A phenylalanine sits on a loop of the probable dihydroneopterin aldolase from Chlamydia pneumoniae. Together with a second, proline-rich loop, it marks the site for a 77-residue helical minibinder.

The target sequence: MIAIERYQLIISKFRMWLFLGCSVEERHFKQPVLISVTFSYNEVPSACLSDKLSDACCYLEVTSLIEEIANTKPYALIEHLANELFDSLVISFGDKASKIDLEVEKERPPVPNLLNPIKFTISKELCPSPVLSA

The starting binder: GKEEKLQENFNLLHFIMVQVFGDYYSADELAEEAKKIALEMSDEEVEEFRKLKDPEEGLKMMRKLGKYFKNVLKKVQ

The two are predicted to dock like this:
Amino acid sequence: MIAIERYQLIISKFRMWLFLGCSVEERHFKQPVLISVTFSYNEVPSACLSDKLSDACCYLEVTSLIEEIANTKPYALIEHLANELFDSLVISFGDKASKIDLEVEKERPPVPNLLNPIKFTISKELCPSPVLSA
Amino acid sequence: GKEEKLQENFNLLHFIMVQVFGDYYSADELAEEAKKIALEMSDEEVEEFRKLKDPEEGLKMMRKLGKYFKNVLKKVQ
């Protein structure tokens, strides 16, 4: 018998005020940037069974890491900020999830006729840890 | 020149106004208001905004120079 089990931890629209962009204004005046992370699991996460914080993607640790990386410098490109965030999330949490999705959003772009925020996304399926399989 | 400076002043004011008032107005609405303000405000007054780094500072300065920002400040109060 096959049951479809879908487990996700979603951190939605974590707002930060950052220097992001190439224009003179963006280089020296903060704008709101929204960061969303989804951790997906192909099987029941250990935290569901253990009730141990050490087995979970702790959302306080996730948001702290995001804040640390986002504030390392004034980023020019949303793509580069997203890539730096994503690489750090994979390093810190990649052994705990089957997939990580990241969305970075410039909430208030000063572009006439643009009705919605500008977004960049990265999604990656992750390999299971070989150590656990051996 | 004078036209280039006016454009630089507009770009600065519009960007800051979008970040401060984005919950209340579209970028298009704020562009129209920023054009009016850039024509009225002195270069010295605009330079006060060039030093600012976040919306809290922006709002404080706009209230200090409130005669130019009456229309947009109505919804923030």

All structures and binding effects here are model predictions, and experiments could tell a different story.

That phenylalanine is the target's Phe29, and the proline-rich loop includes Arg108, Pro109, Pro110 and Pro112. Each mutant is built on and compared with the template, meaning the best design so far.

We begin with H14F+D28N+K53S. The binder's His14 rests on target Pro110, Asp28 touches Pro112 and hydrogen-bonds to the Asn113 backbone, and Lys53 pairs backbones with target Lys30. Predicted affinity increases, and this mutant becomes the template. Phe14 spans both prolines, Asn28 adds a hydrogen bond to the Asn113 side chain, and Ser53 meets target Phe19. Aromatic rings stack well on prolines, which may help, but the three effects cannot be separated.

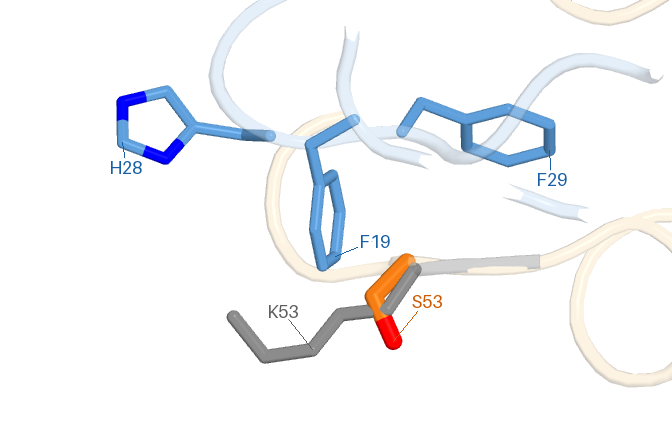
K53S beside target Phe19, His28 and Phe29, with the old side chain gray, the new one orange and target residues blue. Each close-up shows one of several predicted models, with close polar atoms joined by dashes; the text follows the consensus of the predictions, so the two can differ.

In Q19W+G22Y+D23Q, all three original residues meet target Arg108. Gln19 hydrogen-bonds with it while lying against target Phe29 and Gln31, Gly22 grazes it, and Asp23 forms a salt bridge. The mutant scores far below the template. Its placement is too uncertain to read contacts from, but lost polar bonds and crowding by two large rings are plausible causes.

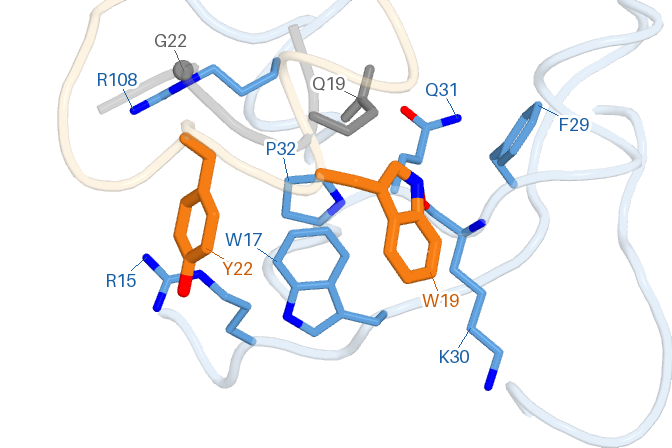
Q19W and G22Y, with target residues including Phe29, Gln31 and Arg108.

E44K+S53K changes Glu44, which has no lasting target contact, and Ser53, which touches target Phe19. Predicted affinity is essentially unchanged, so the template stays. Lys53 loses Phe19 but keeps the bond to target Lys30, which needs only backbone atoms.

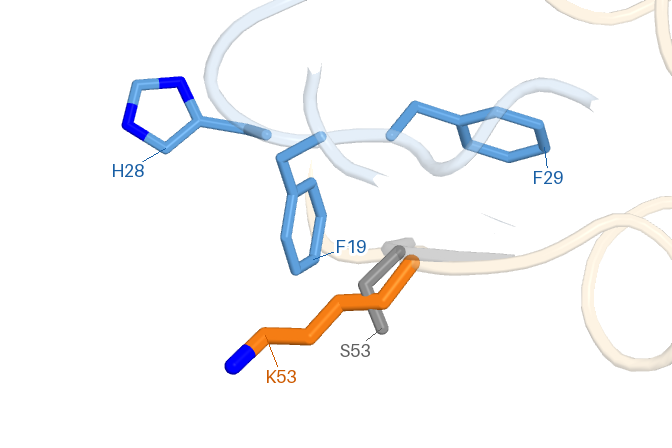
S53K near target Phe19, His28 and Phe29.

L39E+S53K pairs the same reversal with a change at Leu39, away from the interface. This scores level with the template and is set aside. The backbone bond again survives, suggesting that serine's contact with target Phe19 matters little.

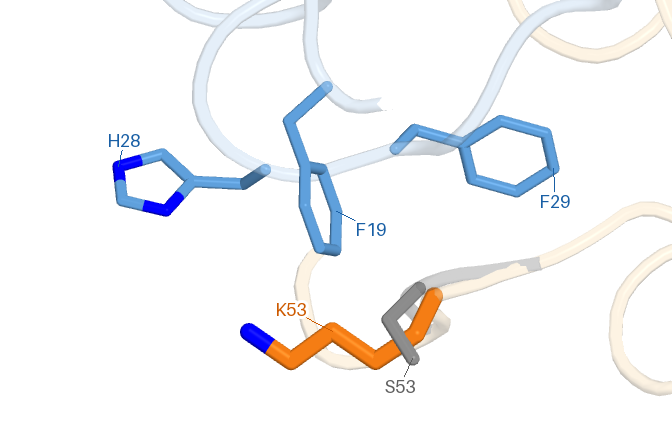
S53K alongside the target's Phe19, His28 and Phe29.

Next is E32K+L52I+G66P. Of the original residues, only Leu52 steadily touches the target, at Phe29. The combination is computed to be neutral and is not kept. Ile52 still meets the ring, so one aliphatic side chain seems able to replace another here.

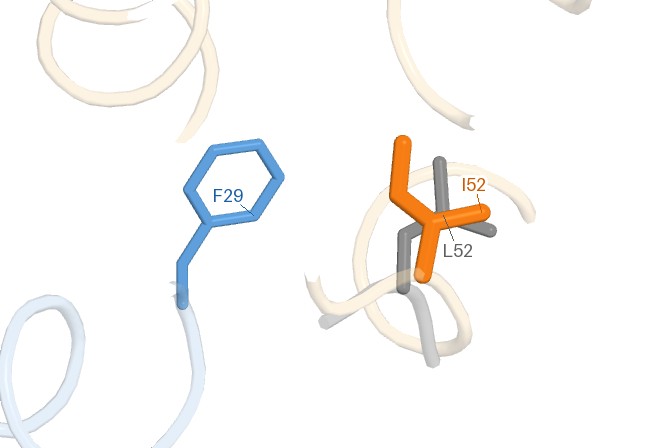
L52I next to target Phe29.

F14I+F15H replaces two binder rings: Phe14, on target Pro110 and Pro112, and Phe15, on target Glu25, Glu26, Phe29 and Pro110. Predicted affinity decreases. Ile14 only brushes Pro110, and His15 loses that proline while keeping its other partners. Uncovering the prolines is the likely cost.

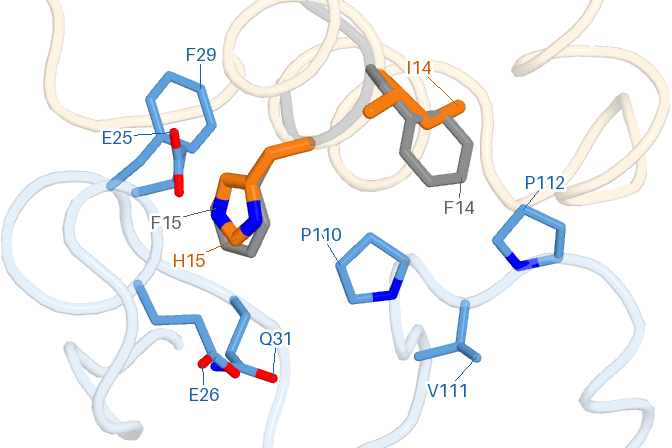
F14I and F15H amid target Glu25, Glu26, Phe29, Pro110 and Pro112.

With I16F+A27V+S53K, the residues replaced are Ile16 on target Phe29, Ala27 lightly against target Val111 and Pro112, and Ser53 on target Phe19. The set is computed to be unfavorable. Phe16 also reaches target Glu25 and Val27 skims the proline-rich loop, while binder Val18 and Asn28 slip off their prolines. The bulkier ring may shift the binder, though no single mutation can be blamed.

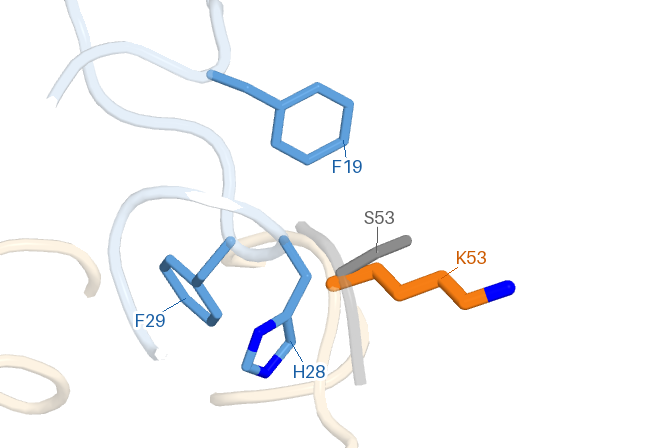
S53K with target Phe19, His28 and Phe29 nearby.

L12H+F15I alters Leu12, which just reaches target Glu25, and Phe15, which bridges target Phe29 and Pro110. It scores below the template. His12 settles against Glu25, but Ile15 loses Phe29, and contacts gained elsewhere do not compensate. Both replacements of binder Phe15 give up one end of the bridge, suggesting that its large ring suits this gap.

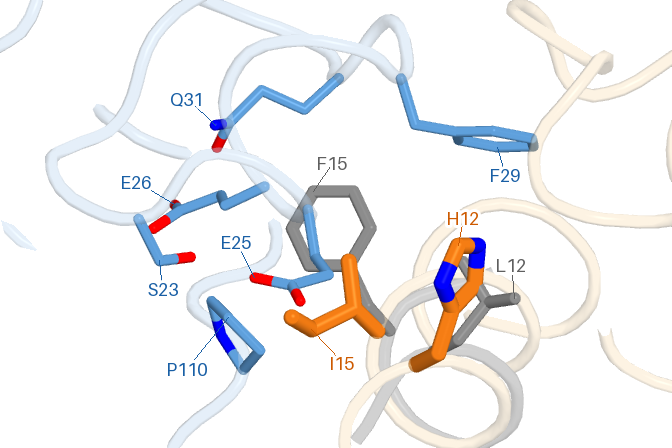
L12H and F15I near target Glu25, Glu26, Phe29 and Pro110.

In N11H+V18Y+N28L, Asn11 starts out grazing target Glu25, Val18 lies on target Arg108 and Pro110, and Asn28 hydrogen-bonds to target Asn113. Predicted affinity holds about steady, and the template remains. Tyr18 trades Pro110 for Pro109, and Leu28 cannot make asparagine's side-chain bonds. Gains elsewhere, including a salt bridge from binder Asp23 to target Arg15, may offset the loss.

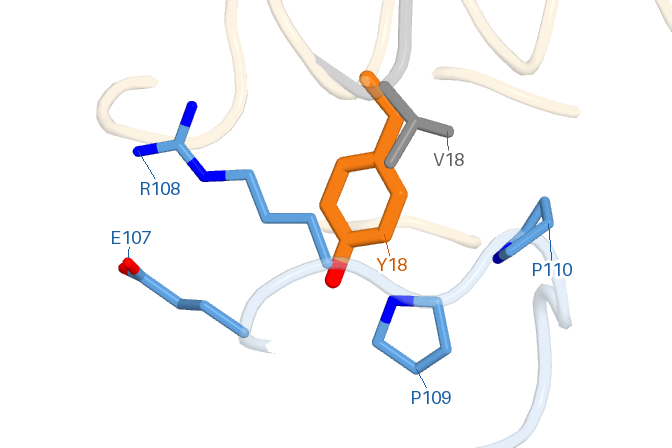
V18Y beside target Glu107, Arg108, Pro109 and Pro110.

E56D+Y68F makes conservative changes to Glu56 and Tyr68, neither in steady contact with the target. The pair is computed to be unfavorable. The new residues also stay off the target, but binder Pro55 loses target Phe29. An indirect shift is possible, although the contacts offer no firm explanation.

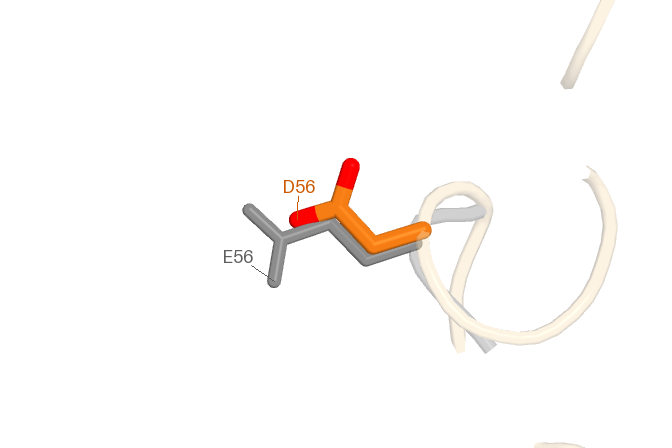
E56D, with no target residue close enough to show.

E8K+A27V+L39K involves Glu8, faintly touching target Glu25, Ala27, at the edge of target Val111 and Pro112, and the noncontacting Leu39. The mutant scores above the template and replaces it. Val27 now sits against Pro112, as binder Asn28 leaves that proline, and neither lysine makes a lasting contact. Added nonpolar contact and less repulsion near Glu25 could both contribute. A27V also appeared in an unfavorable mutant, so its companions evidently matter.

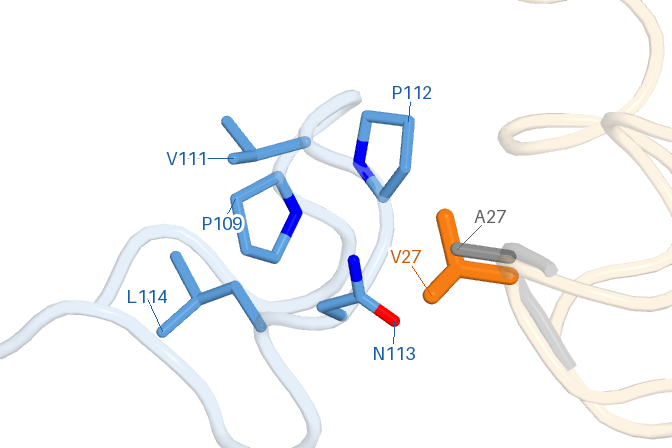
A27V by target Pro109, Val111, Pro112, Asn113 and Leu114.

On this template, E40K+S53K changes Glu40, which is off the interface, and Ser53, on target Phe19. There is no appreciable change in predicted affinity, and neither mutation is kept. Lys53 again preserves the backbone bond to target Lys30, probably the part that counts.

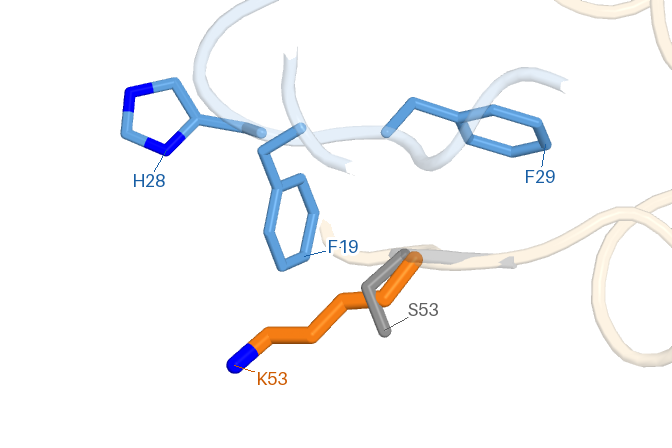
S53K shown with target Phe19, His28 and Phe29.

V27A+S53K trims Val27, which leans on target Pro112, and again replaces the serine at target Phe19. Here predicted affinity decreases. Ala27 makes only glancing contact with the loop. Since S53K has appeared in several neutral mutants, losing valine's two methyl groups is the likelier cause.

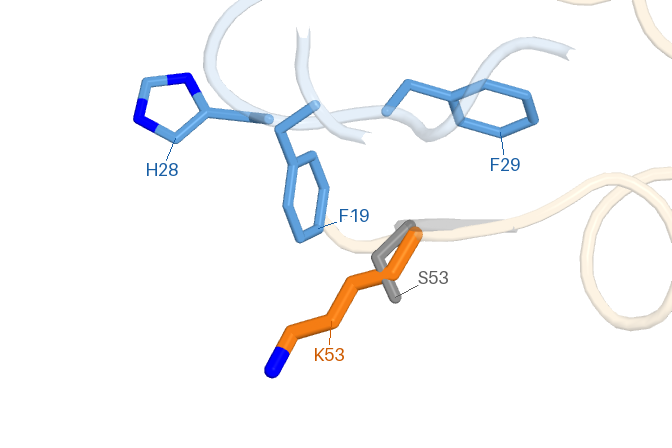
S53K and the neighboring target residues Phe19, His28 and Phe29.

L12V+V27T changes Leu12, on the fringe of target Glu25, and Val27, on target Pro112. The result scores below the template. Val12 gains contact with Glu25, while Thr27 only skirts the proline-rich loop. Threonine resembles valine with a hydroxyl in place of a methyl, so this patch may prefer a nonpolar partner, though L12V could share responsibility.

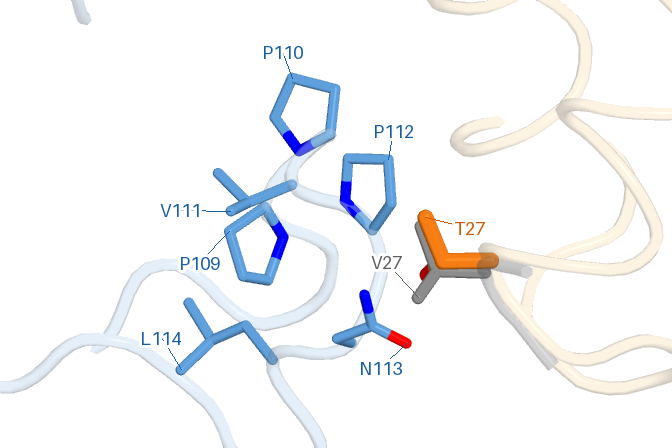
V27T along the target loop from Pro109 to Leu114.

A31D+G58A enlarges Ala31 and Gly58, two small residues without steady target contacts. It is computed to be favorable, and both mutations carry forward. Asp31 reaches target Pro112, and Ala58 meets target Phe29 as binder Leu52 eases away. Either may fill spare room at the interface, and alanine may also steady its helix better than glycine.

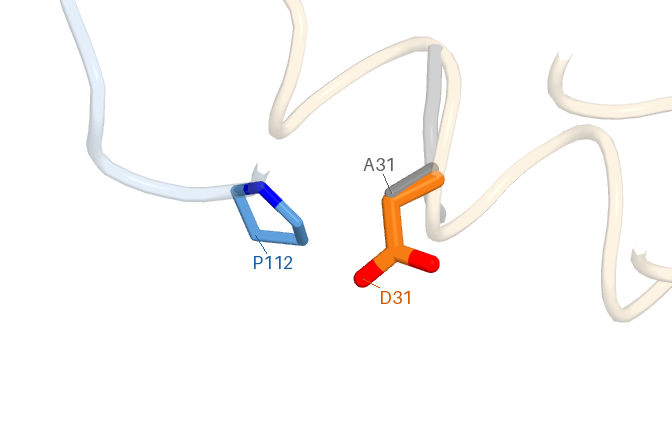
A31D next to target Pro112.

S26D+L52V changes two binder loop residues: Ser26, with no steady partner, and Leu52, now only brushing target His28 and Phe29. Predicted affinity increases slightly, making this the template. Asp26 stays off the target, while Val52 rests on Phe29. The shorter side chain may fit better with Ala58 present, but its effect is not isolated.

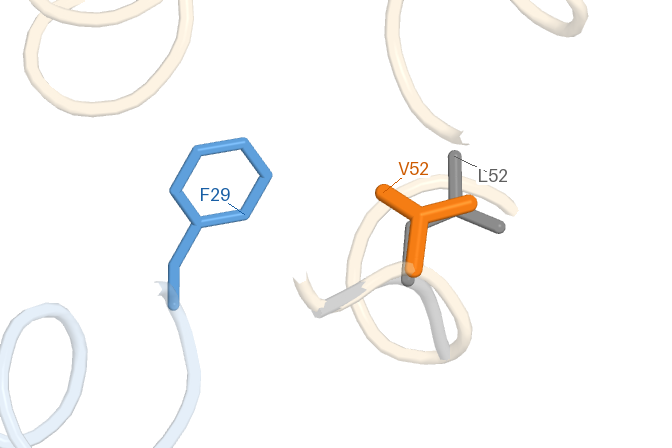
L52V beside target Phe29.

The best design overall carries E8K+H14F+S26D+A27V+D28N+A31D+L39K+L52V+K53S+G58A. It scores far above the starting binder, and its interface is predicted with confidence.

Its sequence: GKEEKLQKNFNLLFFIMVQVFGDYYDVNELDEEAKKIAKEMSDEEVEEFRKVSDPEEALKMMRKLGKYFKNVLKKVQ

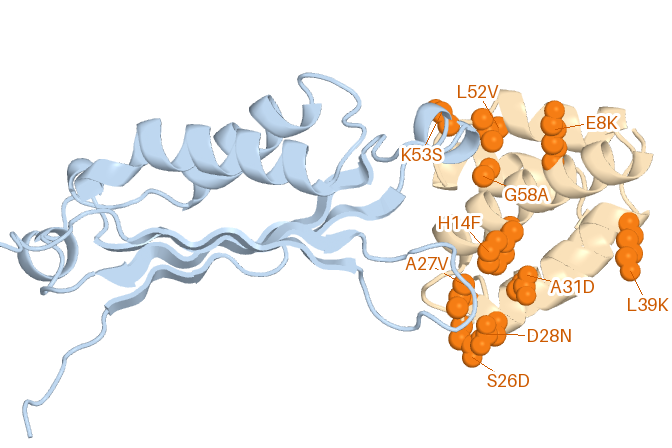
The whole final complex, with the target pale blue, the binder pale orange and side chains that differ from the start as orange spheres.

The predictions favor a binder that covers the target's Phe29 and prolines with closely fitting, mostly nonpolar side chains. Binder Ile16, Val52, Pro55 and Ala58 surround Phe29, and Phe15 bridges from there to Pro110. On the proline-rich loop, the favored arrangement has an aromatic ring at binder position 14 and a branched nonpolar residue at 27, supported by Val18 and Asp31.

The favored polar links run from binder Gln19 and Asp23 to target Arg108, and from the backbone at position 53, whether serine or lysine, to target Lys30. Binder Asn28 suits target Asn113 but appears replaceable. With the caution that these mutations came in groups, the predictions argue against giving up the phenylalanines at 14 and 15, putting alanine or threonine at 27, or introducing large rings at 16, 19 and 22, especially at the expense of the bonds to Arg108.